The site on this target, an aminoglycoside acetyltransferase from the Terrabacteria group, poses a problem of mixed chemistry. Its strands display aromatic rings alongside acidic and basic side chains, and the neighbouring loops add more polar and charged groups. A binder has to cover the rings without stranding a charge or a hydrogen-bonding group away from both water and a partner.

Target sequence: MDIRRAQPDDFPYLKPMLLDMGFVDHPAALETRFAHFCADPFHHLFVALRAEERLGYAAVHDYGPHLRSGDRHRTAKLDDLYTRPDARRQGVGRALMRGVEAWAQTAPVRYVFWYANQREAGPAYRAMGYAAQPSGQEGYDFFEIDLGNPDLRLPHALRGS

The starting design is a 63-residue minibinder: MIRVDMLEDALVLIRHDLGNNAKVKATKISDNLYSVRAVDEDGNKYLYEVLKFIDYYLITAKS

Co-folded model of the target and the binder:
Amino acid sequence: MDIRRAQPDDFPYLKPMLLDMGFVDHPAALETRFAHFCADPFHHLFVALRAEERLGYAAVHDYGPHLRSGDRHRTAKLDDLYTRPDARRQGVGRALMRGVEAWAQTAPVRYVFWYANQREAGPAYRAMGYAAQPSGQEGYDFFEIDLGNPDLRLPHALRGS
Amino acid sequence: MIRVDMLEDALVLIRHDLGNNAKVKATKISDNLYSVRAVDEDGNKYLYEVLKFIDYYLITAKS
């Protein structure tokens, strides 16, 4: 299974996934927004492939450097992690998260954070080895990768450090 | 200025800026303004303002 940056020509395959995730505003503009995100230096889209089959995607928003501290405390948010229903339980989500962490290690970010529903995606993240933390959102847990803290990284990546 | 989708995102970014062990507390001042007090692990105190707009929040530092 290969993880790579999304490109504009992935859109026909990812469009059903984006619609399934929901909360799509102005879907007629979705293709143009997708193409802009593929080129944007502060948005990072990853696609999971098996041969030419697109199995899922991840979307990351890098908030950029701080004026005073630069990149030392630079933070990104994982906005989306999606696996096609017929590709679930095949390690796609774990492979995408490995891709996100590998990107973060080569990017000038310290933190990647996200939230997950306690009854749905939350259990999947815990099964990957991420630690759930309290969230201010009812029914959600908070998660993060902290590249300066081995206890807050994906466990298989931590074994190599 | 950093724009985030939720107030909790703003608190995460403030905590990260000061160090992950910092303590951060928001107080609502008005319908579109939050005061955020923060204390880093050395006990230094900071004040931020978070402005609420229709579909995002904006973080500003006061001290």

All structures and binding effects described here are predicted by computation, and none is measured. Each round makes substitutions in the best binder so far, called the parent sequence, and compares the variant with it.

## Round 1: N20->D

The substitution N20->D underperforms the parent sequence in silico and is dropped. Binder N20, in the loop after the first helix, rests against target Y111 and hydrogen bonds to target E144 and D146. The variant has no reliable pose, so its contacts cannot be read. Aspartate keeps the shape of asparagine but replaces a hydrogen-bond donor with a negative charge, which probably suits these acidic neighbours poorly.

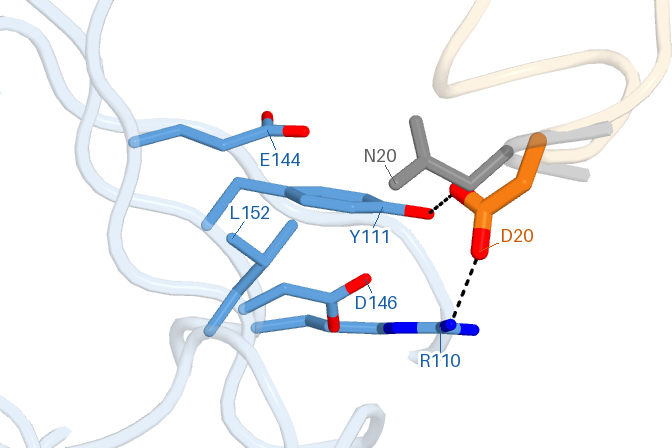
N20->D near target Y111, E144 and D146, with the old side chain in gray, the new one in orange and target residues in blue. Each close-up shows one of several predicted models, with close polar atoms joined by dashes; some don't hold up in repeat predictions, and the text doesn't count them.

## Round 2: E8->Q and R15->H

With E8->Q and R15->H, predicted affinity is lower, and the parent sequence stays. Both positions lie in the binder's first helix. E8 contacts target Y115 and S135 and hydrogen bonds to the backbone of target G136, while R15 forms a salt bridge with target E144. The variant's placement is uncertain. Histidine, shorter and mostly neutral, is unlikely to keep that bridge, although the two effects cannot be separated.

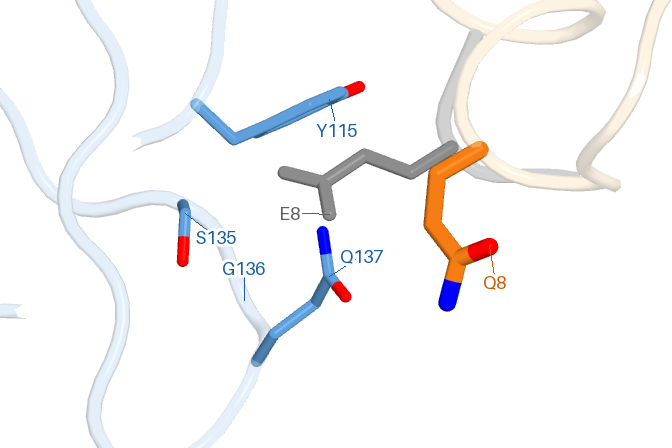
E8->Q beside target Y115, S135, G136 and Q137.

## Round 3: H16->W

H16->W is expected to be a far weaker binder and is discarded. Binder H16 sits against target T75 and Y111, hydrogen bonds to target T75 and E144, and makes a backbone hydrogen bond to target H73. No dependable binding mode emerges with tryptophan. Its larger ring probably cannot reproduce the polar geometry of histidine in such close surroundings.

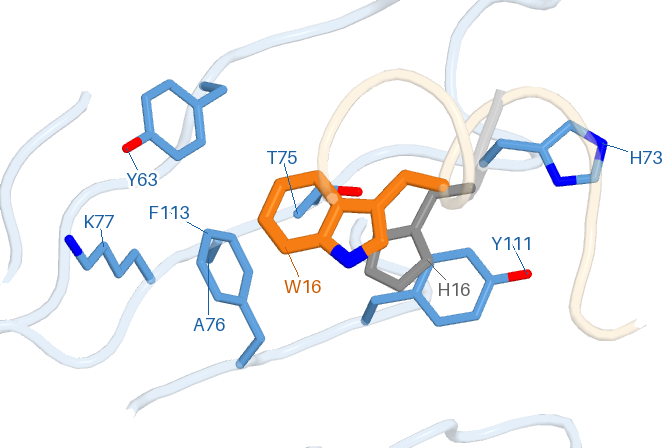
H16->W laid onto the parent's pose, among target H73, T75, Y111 and F113.

## Round 4: R3->Y, E8->K and D9->R

The combination of R3->Y, E8->K and D9->R scores far below the parent sequence in silico and is not kept. Binder R3, in the first strand, only grazes target Y63. Binder D9 is much more involved: it lies against target K77 and F113, forms a salt bridge with that lysine and hydrogen bonds to target Y115. The variant does not dock convincingly. Arginine facing target K77 is a plausible cause, but the charge reversal at position 8 and the new tyrosine may also contribute.

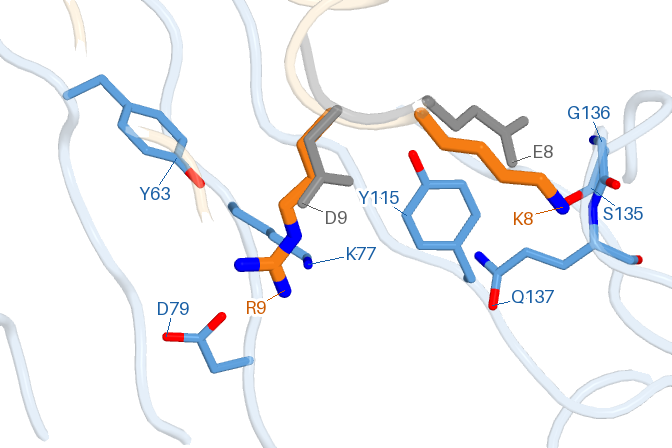
D9->R and E8->K laid onto the parent's pose, near target K77, D79, Y115 and S135.

## Round 5: L13->H and R15->L

Predicted affinity is much lower with L13->H and R15->L, so neither is retained. Binder L13 fills a largely nonpolar space formed by target Y63, T75 and F113. The model cannot place the variant with confidence. Histidine would bring polar atoms into that space, and leucine at position 15 cannot pair with target E144. Either change could account for the loss.

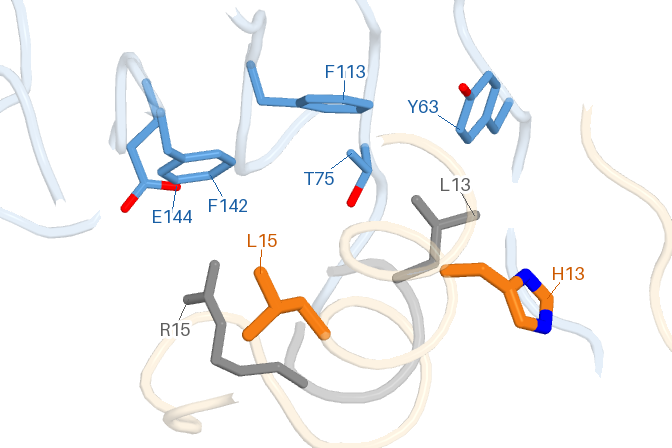
L13->H and R15->L with target Y63, T75, F113 and E144.

## Round 6: M6->L, E8->V and V12->M

Together, M6->L, E8->V and V12->M underperform by a wide margin in silico, leaving the parent sequence in place. Binder M6, in the loop before the helix, touches target Q137, and binder V12 nestles against target F113 and F142. The variant lacks a trustworthy pose. Methionine may be too long for the space that valine occupies, and valine at position 8 offers no side-chain hydrogen bond and favors helices less than glutamate does. No single substitution can be blamed.

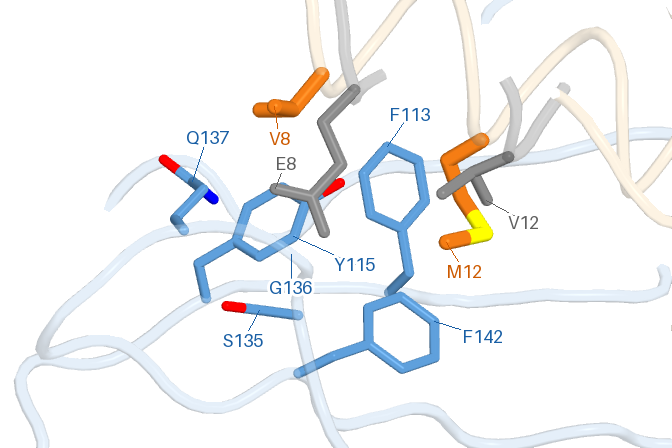
E8->V and V12->M near target F113, Y115, S135 and F142.

## Round 7: V4->L and V12->D

The variant carrying V4->L and V12->D is expected to be a much weaker binder and is set aside. Binder V4, in the first strand, leans on target Y63, and leucine preserves its nonpolar character. Aspartate at position 12 is the more drastic change, since it would press a charge against target F113 and F142. That makes it the likelier cause, though the substitutions are not isolated and the bound arrangement is unresolved.

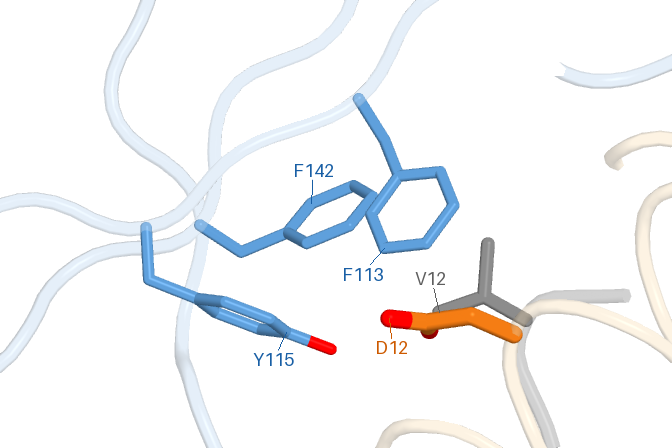
V12->D laid onto the parent's pose, beside target F113, Y115 and F142.

## Round 8: H16->Q

H16->Q scores far below the parent sequence in silico and is rejected. Glutamine can donate and accept hydrogen bonds, yet the variant finds no convincing position on the target. With the tryptophan result, this suggests that neither polarity nor aromaticity is enough. Histidine seems to combine the right polar atoms for target T75 and E144 with a compact ring that fits against target Y111.

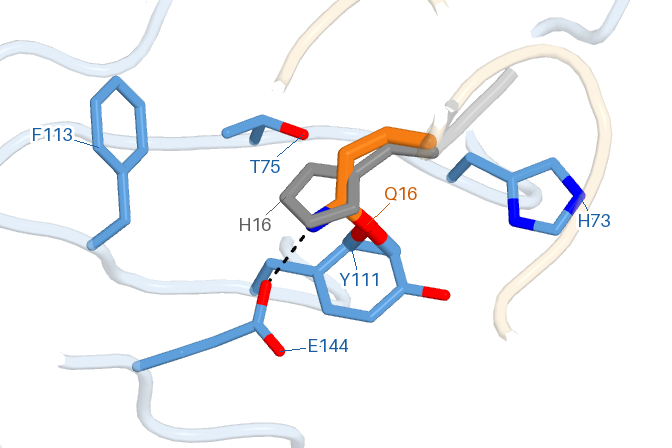
H16->Q among target H73, T75, Y111 and E144.

## Round 9: D9->Q

With D9->Q alone, predicted affinity is far lower, and aspartate stays. The variant yields no reliable complex. Glutamine is longer and neutral, so it cannot form the salt bridge with target K77 and may misalign the hydrogen bond to target Y115. This round shows that position 9 is sensitive in its own right, though it does not separate charge from length.

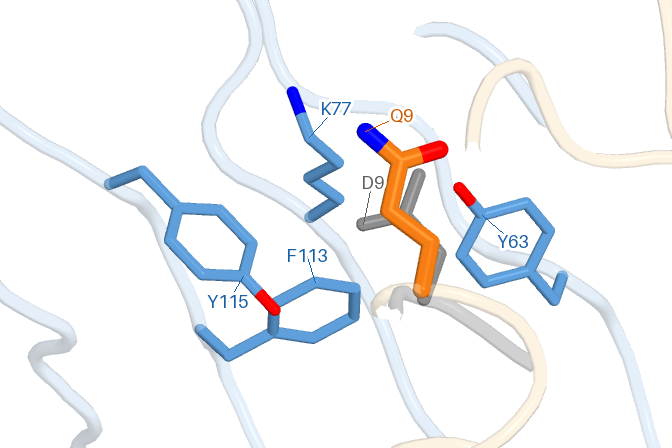
D9->Q near target Y63, K77, F113 and Y115.

## Round 10: L13->F

L13->F scores about level with the parent sequence in silico and is not adopted. Phenylalanine meets the same target residues as leucine: Y63, T75 and F113. Elsewhere, binder D9 gains a backbone hydrogen bond to target Y115, while binder D17 loses its contact with target H66. In this background the larger side chain appears to fit, with no net benefit.

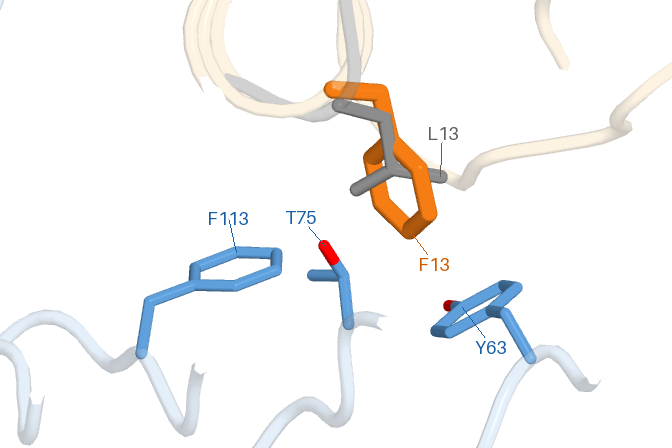
L13->F against target Y63, T75 and F113.

## Round 11: D9->E, V12->P and N20->Y

A far weaker binder is expected from D9->E, V12->P and N20->Y, and the parent sequence stands. No pose is secure enough to interpret. Glutamate keeps the charge that faces target K77 but extends its reach, proline tends to disrupt a helix, and tyrosine adds bulk beside target Y111. With so many possible causes, the round does not establish whether glutamate could replace binder D9.

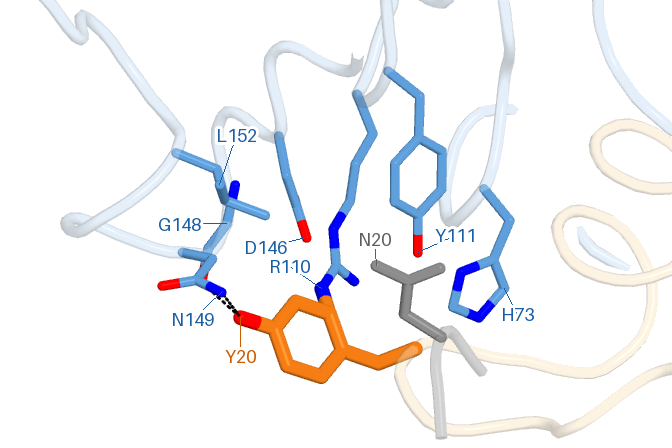
N20->Y near target R110, Y111, D146 and L152.

## Round 12: R15->F and N20->S

The pair R15->F and N20->S underperforms in silico and is left behind. The variant's binding mode is again uncertain. Phenylalanine removes the positive charge that pairs with target E144, and serine may be too short to reach target E144 and D146 as asparagine does. Every replacement of binder R15 so far accompanies a loss, but always alongside another substitution.

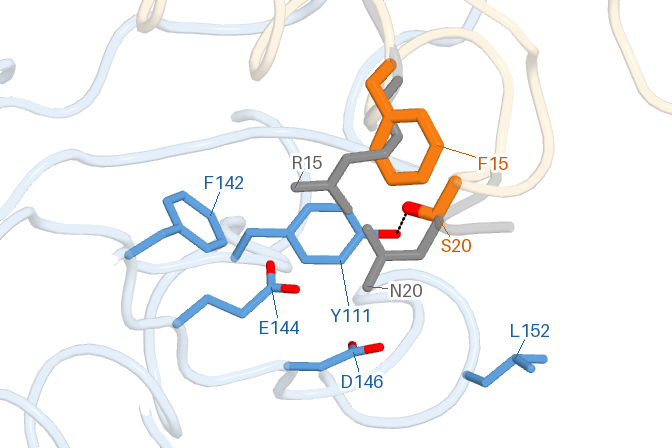
N20->S and R15->F with target Y111, F142, E144 and D146.

## Round 13: M6->L and N20->R

M6->L with N20->R outperforms the parent sequence by a large margin in silico, and both are carried forward. Binder L6 contacts target Y115, whereas methionine touched target Q137. Binder R20 gives up the contacts of asparagine and lies close to target R110, a like charge. Elsewhere on the binder, D9 gains a backbone hydrogen bond to target Y115, L13 reaches target H66, and D17 hydrogen bonds to the backbone of target R68.

The contacts of R20 do not explain the gain. A positive charge may suit the region around target E144 and D146, consistent with the loss on N20->D, and the helix may settle more favorably. Neither substitution can take the credit alone.

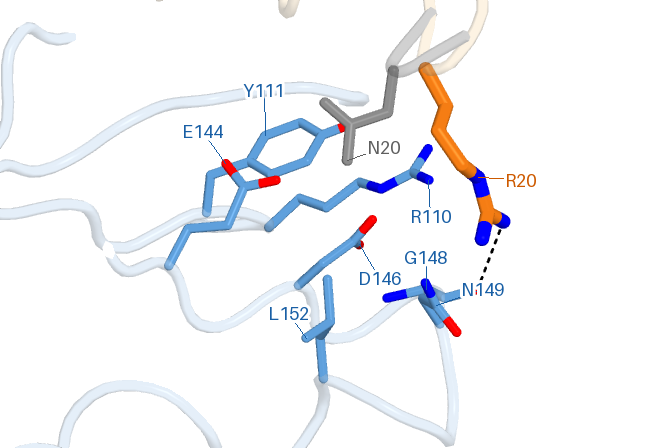
N20->R near target R110, Y111, E144 and D146.

## Round 14: V4->L and L18->Q

Adding V4->L and L18->Q gives a variant that scores below the new parent sequence in silico, so both are dropped. Binder L4 still rests on target Y63. Binder L18, at the end of the helix, lies against target R68, but glutamine makes no lasting contact. Binder L13 and D17 also lose touch with target H66, and D17 loses its hydrogen bond to the backbone of target R68. The helix end appears to loosen from this target loop, which points to L18->Q without excluding V4->L.

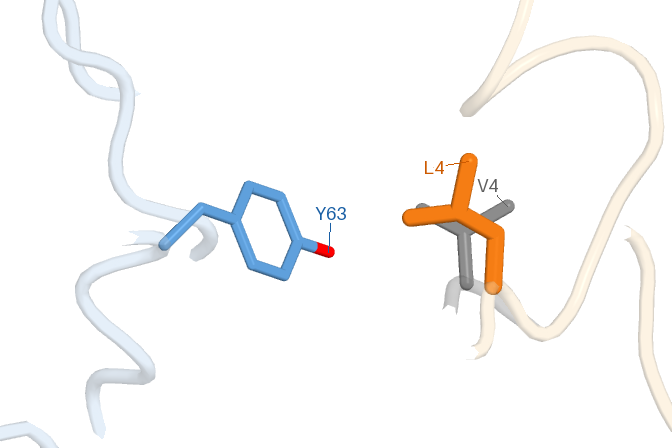
V4->L beside target Y63.

## Round 15: E8->Q, N21->K and S63->N

Predicted affinity is higher with E8->Q, N21->K and S63->N, and this variant becomes the parent sequence. Binder Q8 stays against target Y115 but gives up the hydrogen bonds of glutamate to target S135, G136 and Q137. Binder position 21 has no persistent target contact before or after. At the binder's C terminus, N63 makes a backbone hydrogen bond to target R68 that serine did not.

Binder H16 now touches target F113, and binder R20 engages target Y111 through packing and a backbone hydrogen bond. Binder D5 is no longer close to the like charge of target D79, while binder L6 loses its contact, and D9 its backbone hydrogen bond, with target Y115. The gain belongs to the set as a whole. Since E8->Q also appears in round 2, R15->H looks the likelier cause of that loss, although the backgrounds differ.

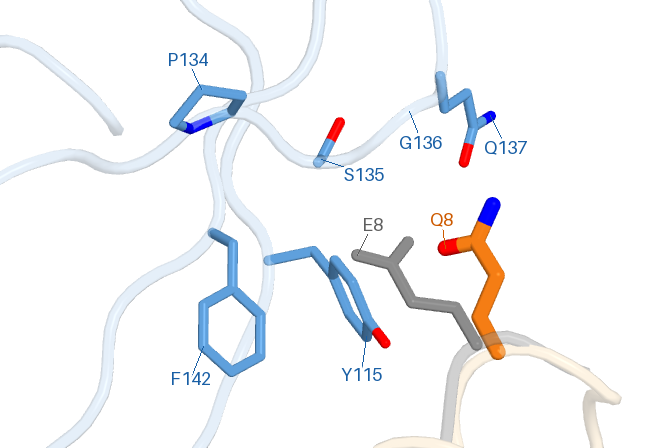
E8->Q near target Y115, S135, G136 and Q137.

## Round 16: L13->F

In the current background, L13->F is expected to be a far weaker binder, and leucine is retained. Binder L13 now sits among target Y63, H66 and T75, and the phenylalanine variant has no dependable pose. The same substitution is neutral in round 10. One reading is that the helix now sits closer to target H66, leaving less room for a ring.

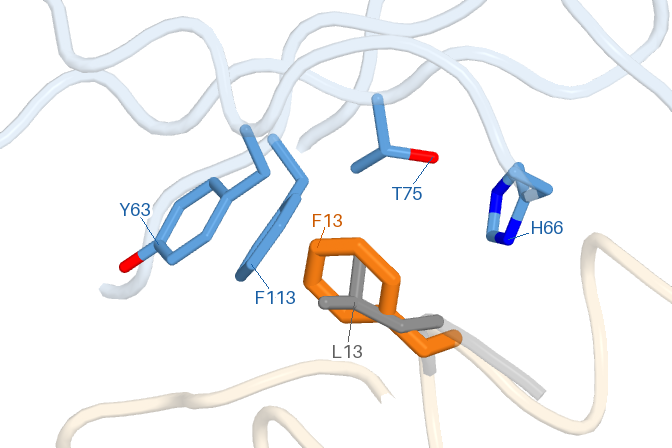
L13->F among target Y63, H66, T75 and F113.

## Round 17: L7->F

L7->F outperforms the parent sequence in silico and is kept. Neither leucine nor phenylalanine at this position in the binder's helix makes sustained contact with the target, so the contacts do not explain the result. Better packing within the binder is possible but unconfirmed.

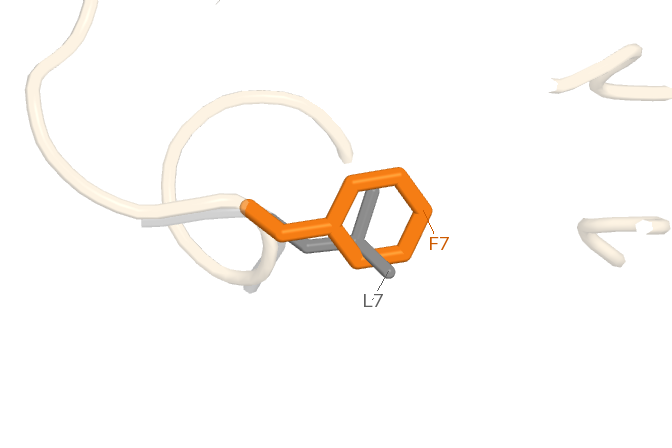
L7->F, with no target residue close enough to be drawn.

## Final design and what the target wants

The best design carries M6->L, L7->F, E8->Q, N20->R, N21->K and S63->N. It scores far above the starting design in silico, and its interface is predicted with confidence.

Final sequence: MIRVDLFQDALVLIRHDLGRKAKVKATKISDNLYSVRAVDEDGNKYLYEVLKFIDYYLITAKN

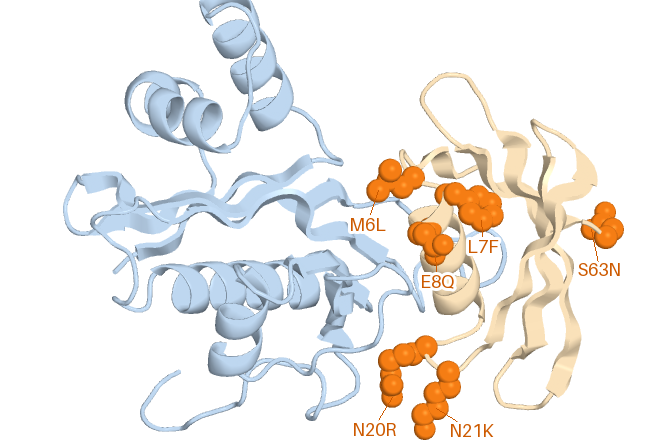
The final complex, with the target in pale blue, the binder in pale orange and side chains that differ from the start as orange spheres.

The predictions favor a helix with alternating polar and nonpolar contacts. The clearest preferences are aspartate at binder position 9, paired with target K77, and histidine at 16, hydrogen bonded to target T75 and E144. Between them, the favored side chains are a compact valine at 12 against target F113 and F142, leucine at 13 against target Y63, H66 and T75, and arginine at 15 opposite target E144. Arginine is also favored at 20, where the final model shows a salt bridge with target D146 and packing against target Y111 and L152. The evidence for positions 12 and 15, and for arginine at 20, comes from combined substitutions.

Around this core, nonpolar binder I2 and V4 cover target Y63, and binder D17 hydrogen bonds to target R68, S69 and H73. Binder Y46, L47, Y48 and A61 meet the target loop at L67 and R68, although no round tests them. The predictions argue against replacing binder D9 or H16, placing an acid at position 20 or enlarging L13 in the final background, and more tentatively against putting polar groups at 12, 13 or 18 or removing the positive charge at 15.